Engineer: The target is Protein S100-A5, with this sequence: METPLEKALTTMVTTFHKYSGREGSKLTLSRKELKELIKKELCLGEMKESSIDDLMKSLDKNSDQEIDFKEYSVFLTMLCMAYNDFFLEDNK

The starting minibinder is: SSARLIRKIRKLKIVIILLIIKILQAKSAKDKRRLLRILRKNVRVLMKMIRTGRDLKDELQDVADEDRDFLGDDEDFQDFVAEVNQ

Predicted complex (target, then binder):
């Protein structure tokens, strides 16, 4: 039986592949795929092109204009770390 | 209205991503620590708005003032500022 934590992990993985499989390399997110993932899955409004470019530049360590699963995972981890402080404050 | 609250929530989510970008780019430990503190405040306001369903205009103004030190002329940030000031 899959635990809730295991489900969260598989959701992160399947979400990456849902978007990376649309065009180009199936193992990476193109700029367009990253933009769509953020819009649809993180419930954001439309980010400006310069903001997407900055995000790509910050995550794309090997400068191939694509985001691999490791780079995507770093981004999600930073979001998780930000949310952790909300729970710590609620202990008051 | 609900529509205005939802727009503020969406724009604040974008600002949070902008702060994460700045953290990834930061070269000094001092800037990273300050950016992390600012990021945490933005997330706290976001989650409070989602949890309560209320427009927290004063708290949004406070985080926008601190965010400006790092996000200043960013176009998405300016859209957030404009939304908060309505």
């Amino acid at each position: 039986m899959e635990t809730p934590l295991e489900k969260a992990l598989t959701t992160m993985v399947t979400t990456f592949h849902k978007y990376s499989g649309r065009e180009g390399s199936k193992l990476t997110l193109s700029r367009k795929e990253l933009k769509e993932l953020i819009k649809k899955e993180l419930c954001l409004g439309e980010m400006k092109e310069s903001s997407i470019d900055d995000l790509m530049k910050s995550l794309d360590k090997n400068s191939d204009q694509e985001i691999d699963f490791k780079e995507y995972s770093v981004f999600l981890t930073m979001l998780c770390m930000a949310y952790n402080d909300f729970f710590l404050e609620d202990n008051k | 209205s609900s529509a205005r609250l939802i727009r503020k929530i969406r724009k604040l989510k974008i600002v949070i991503i902008l702060l994460i970008i700045k953290i990834l780019q930061a070269k000094s430990a001092k800037d990273k620590r300050r950016l992390l503190r600012i990021l945490r405040k933005n997330v706290r306001v976001l989650m409070k708005m989602i949890r309560t369903g209320r427009d927290l205009k004063d708290e949004l103004q406070d985080v926008a003032d601190e965010d400006r030190d790092f996000l200043g002329d960013d176009e998405d940030f300016q859209d957030f500022v404009a939304e908060v000031n309505q």

Analyst: Every structure and outcome here reflects a computed view of the interface, not a laboratory measurement.

Engineer: What's the verdict on binder replacements Leu18 to Ile, Met47 to Leu and Asp74 to Asn?

Analyst: Favourable: predicted binding improves, and all three carry forward. In a binder loop, Asp74 sits near the target's similarly charged Asp54, whereas neutral Asn hydrogen-bonds to target Ser51. Relieving that repulsion may help, though its effect isn't isolated. In helix 2, Leu47 keeps target Phe86 but loses Tyr83. Position 18, in helix 1, grazes target Ser51 either way.

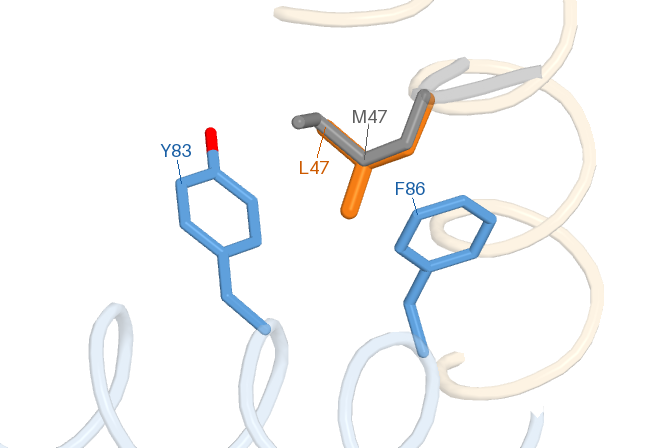
Binder Met47 to Leu, with the old side chain gray, the new one orange, and target Tyr83 and Phe86 blue. Only one of the repeated predictions is pictured each time, with dashes for its possible hydrogen bonds; the text goes by what most predictions agree on, which may be fewer bonds.

Engineer: Is the candidate with Leu47 to Val and Asp79 to Glu predicted to bind worse than the best design so far?

Analyst: No, it is about equivalent, and neither replacement is kept. Val47 still rests against target Phe86, and Glu79 in helix 4 preserves the salt bridge to target Lys48, which may explain the tolerance. Binder Arg44 loses its salt bridge to target Glu89.

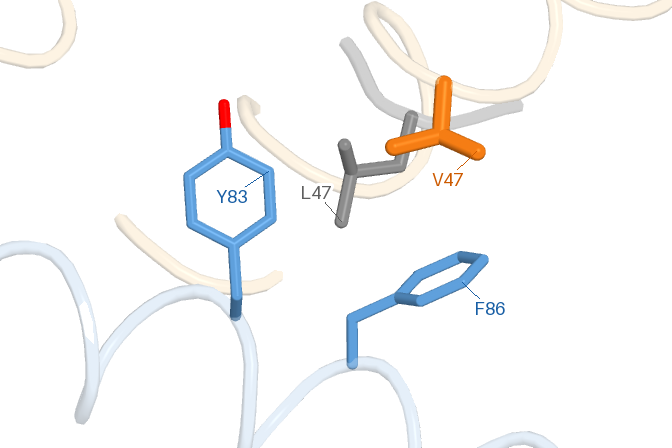
Binder Leu47 to Val, with target Tyr83 and Phe86.

Engineer: Is the binder with Ile18 to Tyr and Lys48 to Val worth synthesizing for tighter binding?

Analyst: No, it is predicted to bind worse. Ile18 only brushes target Ser51, while Tyr packs against Ser51 and Asp54 and hydrogen-bonds to the latter. In helix 2, binder Lys48 has no steady contact, and Val just reaches target Phe86. These added contacts don't explain the decline.

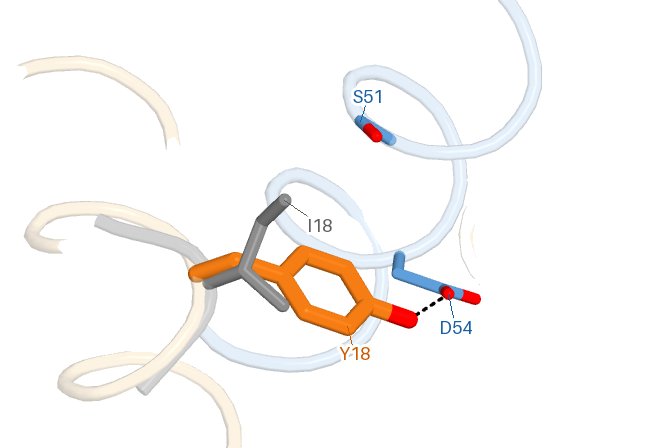
Binder Ile18 to Tyr, with target Ser51 and Asp54.

Engineer: Is binding preserved with Lys13 to Met, Leu39 to Val and Leu46 to Val?

Analyst: No, predicted binding is reduced. In helix 1, Lys13 lies against target Cys43, whereas Met only skims Leu42. In helix 2, Val39 keeps target Ala82, while Val46 gives up a faint contact with Tyr83, which binder Leu47 now meets. Thinner packing at position 13 could contribute.

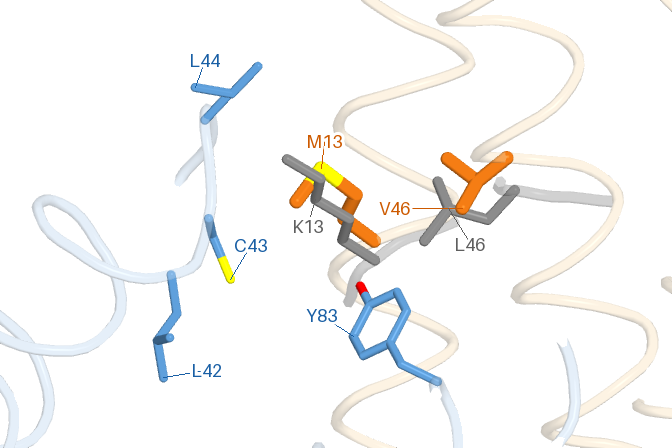
Binder Lys13 to Met and Leu46 to Val, with target Leu42, Cys43, Leu44 and Tyr83.

Engineer: What's the verdict on Lys13 to Glu, Ile21 to Phe and Leu47 to Met?

Analyst: Unfavourable, with weaker predicted binding. Beforehand, Lys13 contacts target Cys43, Ile21 in helix 1 meets Asp54 and Leu55, and Leu47 meets Phe86. The candidate can't be placed reliably, so its contacts are unknown. Charge reversal or crowding by the ring might be responsible.

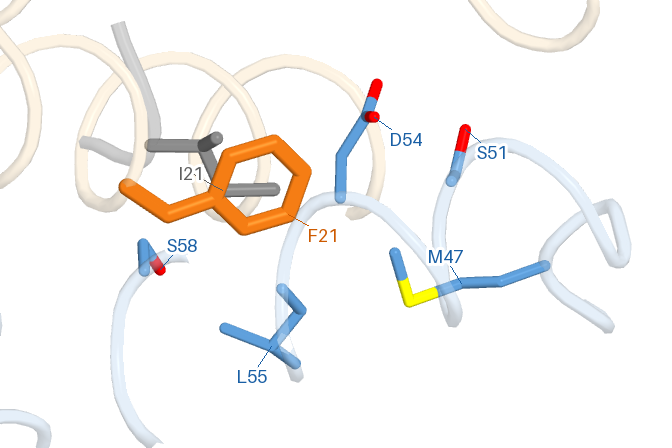
Binder Ile21 to Phe, with target residues including Asp54 and Leu55.

Engineer: Does the candidate with Arg44 to Leu and Asp76 to Tyr bind worse than the best design so far?

Analyst: Yes, far worse in the prediction, with no dependable bound arrangement. Arg44 in helix 2 normally touches target Phe86 and pairs with Glu89. Asp76 in helix 4 nestles against target Met47 and Lys48, hydrogen-bonding to the Lys48 backbone and to Ser51. A bulky Tyr plausibly can't reproduce those bonds, though either replacement could matter.

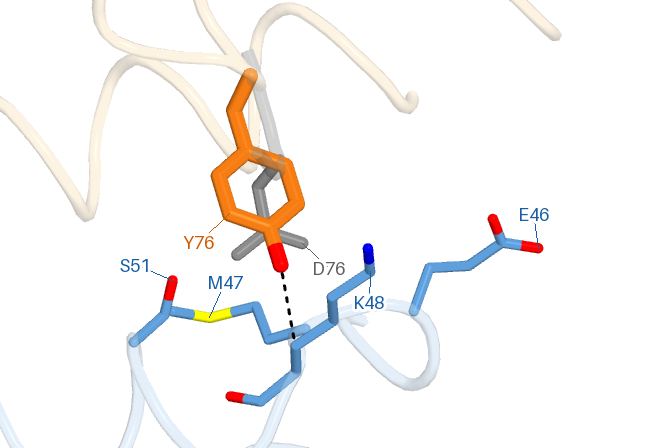
Binder Asp76 to Tyr, with target Glu46, Met47, Lys48 and Ser51.

Engineer: Would Leu39 to Ala, Arg40 to Glu and Arg44 to Gly be worth making for tighter binding?

Analyst: Yes, likely: computed binding improves, and these helix 2 replacements are all kept. Their own contacts don't show why. Ala39 retains little contact with target Ala82. Glu40 reaches Ala82 but trades a salt bridge with target Asp85 for a like-charge encounter. Gly44 loses target Glu89 and most contact with Phe86. However, binder Leu36 gains target Met81 and binder Leu47 gains Tyr83, so smaller side chains may let the helix settle differently.

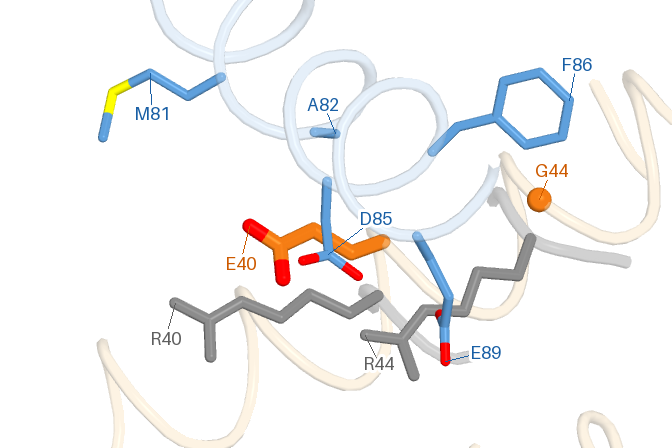
Binder Arg40 to Glu and Arg44 to Gly, with target Met81, Ala82, Asp85, Phe86 and Glu89.

Engineer: Does binding survive Leu36 to Ile and Gly44 to Gln?

Analyst: No, it is predicted to fall sharply. Gln44 makes fuller contact with target Phe86, but Ile36, also in helix 2, loses Met81 and finds no steady partner. Isoleucine branches closer to the backbone and may lack leucine's reach, though added bulk at position 44 could also hurt.

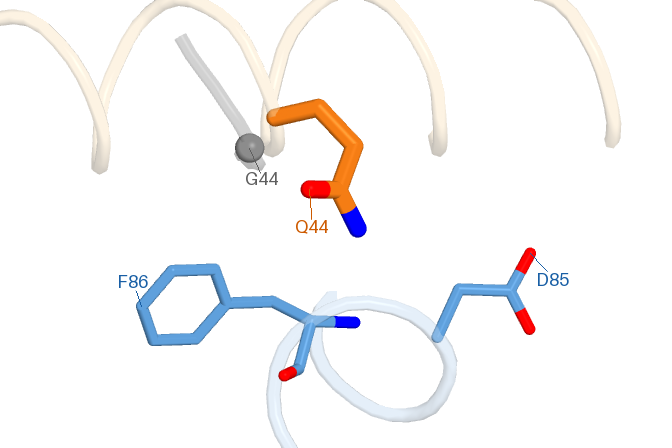
Binder Gly44 to Gln, with target Asp85 and Phe86.

Engineer: What's the verdict on Val43 to Ala and Leu46 to Val?

Analyst: Favourable: modelled binding improves, making this the best design so far. Both helix 2 residues shrink yet keep their contacts, position 43 against target Ala82 and Tyr83, and position 46 lightly against Tyr83. Binder Ile18 loses packing with target Ser51. The contacts leave the gain unexplained.

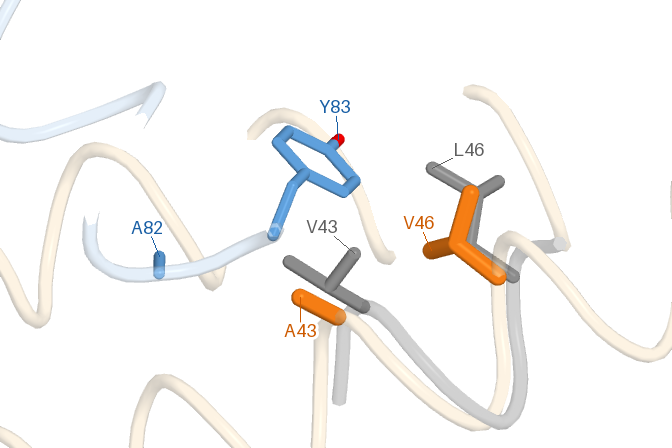
Binder Val43 to Ala and Leu46 to Val, with target Ala82 and Tyr83.

Engineer: Is the binder with Ile16 to Asn, Lys48 to Arg and Glu75 to Gln worse than the best design so far?

Analyst: Yes, its expected binding is much weaker. Ile16 in helix 1 skims target Leu79, Ala82 and Tyr83, while Asn skims only Tyr83. In helix 4, Gln75 stays against target Lys48 but loses the hydrogen bond to Ser50. That loss, or a polar Asn facing a greasy surface, may outweigh binder Arg48's fuller contact with target Phe86.

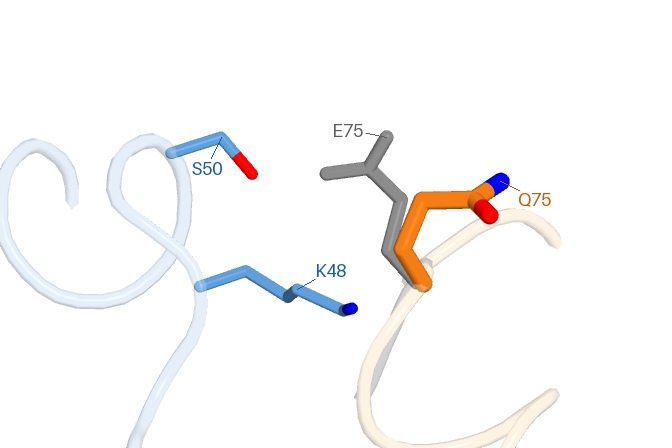
Binder Glu75 to Gln, with target Lys48 and Ser50.

Engineer: Is the candidate with Ile18 to Leu and Leu47 to Phe worth synthesizing?

Analyst: Yes, it is predicted to bind better, and both replacements stay. Phe47 meets target Tyr83, Phe86 and Phe87, as Leu does by this stage, but a ring may fill that aromatic patch better. The restored Leu18 still grazes target Ser51 and may also contribute. Binder Ile17 gains target Leu55, while binder Gln25 loses its hydrogen bond to Ser58 and binder Ala43 its packing against Ala82.

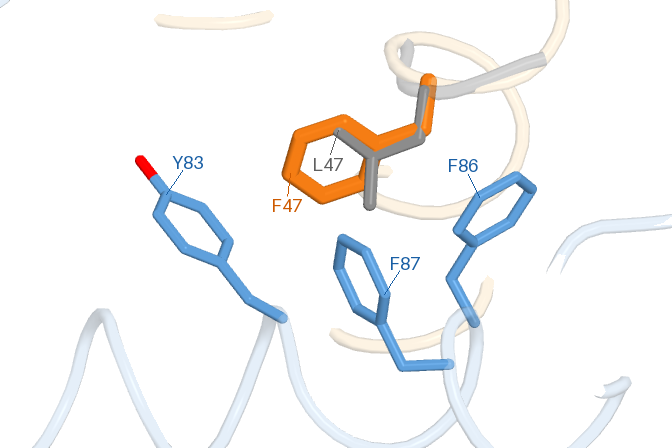
Binder Leu47 to Phe, with target Tyr83, Phe86 and Phe87.

Engineer: Is binding preserved with Phe47 to Trp and Asp79 to Thr?

Analyst: No, computed binding is reduced. Trp47 keeps target Tyr83 and Phe86 but loses Phe87, and uncharged Thr79 forfeits the salt bridge to target Lys48. Binder Ile20 also loses target Leu79. An oversized ring, the missing charge or both could account for it.

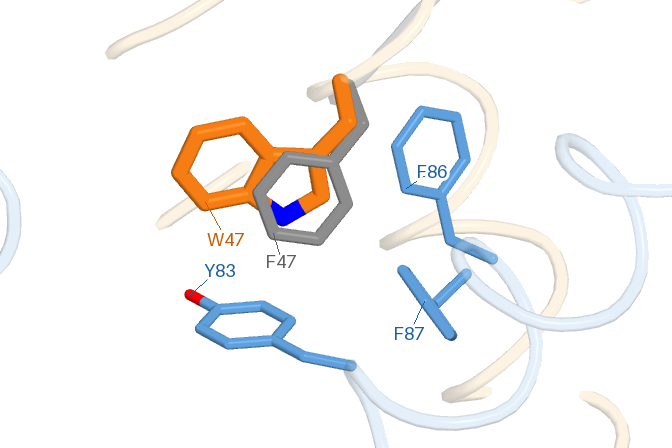
Binder Phe47 to Trp, with target Tyr83, Phe86 and Phe87.

Engineer: What's the verdict on Ile14 to Met, Ile16 to Gln and Asp76 to Glu?

Analyst: Strongly unfavourable, with far weaker predicted binding and no trustworthy placement. Ile14 in helix 1 ordinarily lies against target Leu44 and Met47, and Ile16 brushes Leu79 and Ala82. Glu keeps Asp76's charge, but its extra length may misalign the hydrogen bonds to target Ser51 and the Lys48 backbone. The three effects can't be separated.

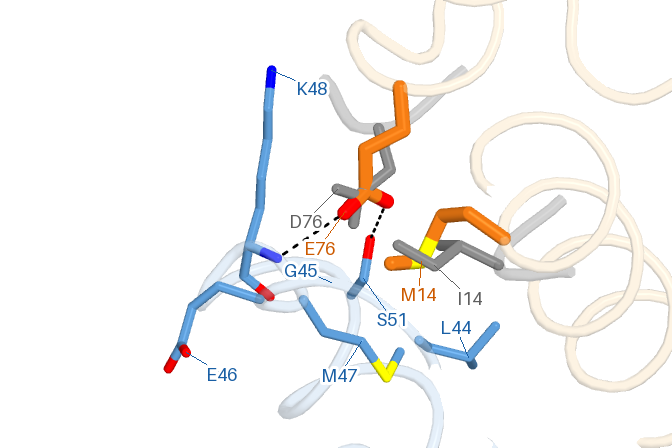
Binder Asp76 to Glu and Ile14 to Met, with target residues including Leu44, Met47, Lys48 and Ser51.

Engineer: Do Ala39 to Leu and Phe47 to Met bind worse than the best design so far?

Analyst: Yes, that candidate is modelled as far worse. Leu39 packs more fully against target Ala82, and binder Ile16, Ala43 and Val46 gain contact with Ala82 or Tyr83. But binder Met47 misses target Phe87, Leu36 loses Met81, and Glu40 loses Ala82. The larger residue at 39 may shift helix 2 away from more useful contacts.

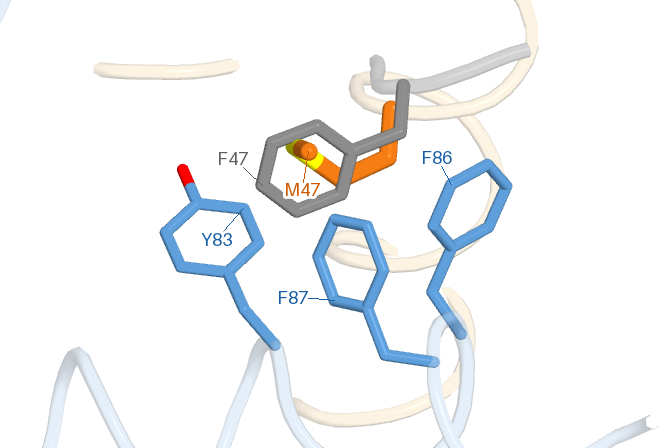
Binder Phe47 to Met, with target Tyr83, Phe86 and Phe87.

Engineer: For tighter binding, are Ala39 to Val and Arg51 to Gln worth making?

Analyst: No, predicted binding is much worse. Val39 increases contact with target Ala82, while Gln51 in helix 2 retains little of arginine's packing against Phe86. Binder Ile17 loses target Leu55, and binder Leu36 again loses Met81. That fits a cost for bulk at position 39 without proving it.

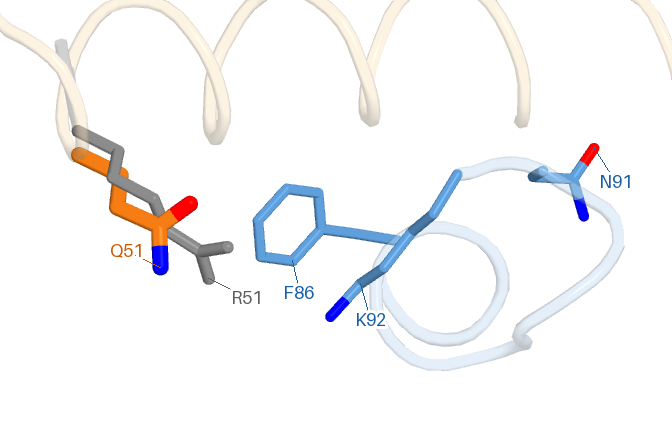
Binder Arg51 to Gln, with target Phe86, Asn91 and Lys92.

Engineer: Does binding hold up with Ile14 to Gln, Ile21 to Phe and Arg51 to Gln?

Analyst: No, it is expected to drop steeply, and the complex is too uncertain to assign contacts. Beforehand, Ile14 covers target Leu44 and Met47, Ile21 meets Asp54 and Leu55, and Arg51 lies against Phe86. Polarity at 14 or bulk at 21 may disrupt helix 1 packing, and Gln51 could add to the loss.

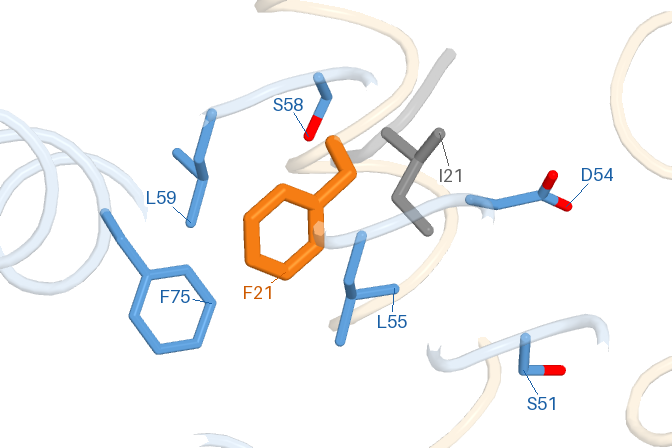
Binder Ile21 to Phe, with target residues including Asp54, Leu55 and Phe75.

Engineer: Which design comes out best overall?

Analyst: The candidate that introduces Phe47 and restores Leu18, which is predicted to bind far better than the start. It carries Leu39 to Ala, Arg40 to Glu, Val43 to Ala, Arg44 to Gly, Leu46 to Val, Met47 to Phe and Asp74 to Asn.

Its sequence is: SSARLIRKIRKLKIVIILLIIKILQAKSAKDKRRLLRIAEKNAGVVFKMIRTGRDLKDELQDVADEDRDFLGDNEDFQDFVAEVNQ

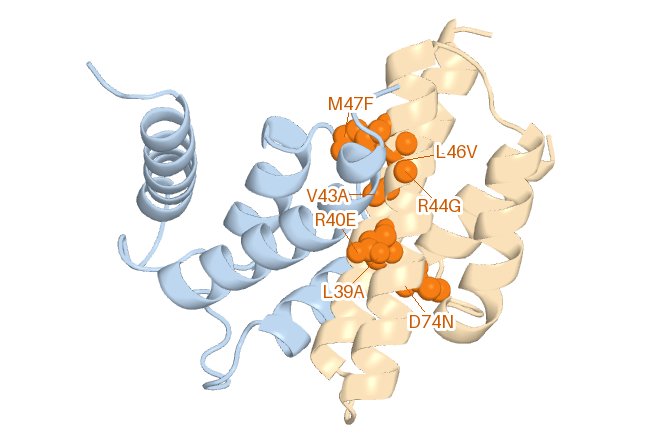
The final complex, with the target pale blue, the binder pale orange and side chains that differ from the start as orange spheres.

Engineer: What does this target want from a binder?

Analyst: The predictions favour the following pattern, though replacements come in groups, so individual preferences are inferred.

Helix 1 supplies aliphatic side chains: Ile14, Ile17, Ile20, Ile21, Ile23 and Leu24 cover target Leu44, Met47, Leu55, Leu59, Phe75, Met78 and Leu79.

Helix 2 places Leu36 on target Met81, Phe47 among Tyr83, Phe86 and Phe87, and the long Arg51 against Phe86. It does best with small residues at 39, 43 and 44, and its original salt bridges appear dispensable.

The loop and helix 4 provide polar partners. Binder Asn74, Glu75 and Asp76 hydrogen-bond around target Lys48, Ser50 and Ser51, while binder Asp79 pairs with the charge of that lysine.

The predictions argue against polar residues at binder positions 14 and 16, aromatic rings at 18 and 21, Ile at 36, renewed bulk at 39 or 44, Trp or Met at 47, enlarging Asp76, and removing the charge at 75 or 79.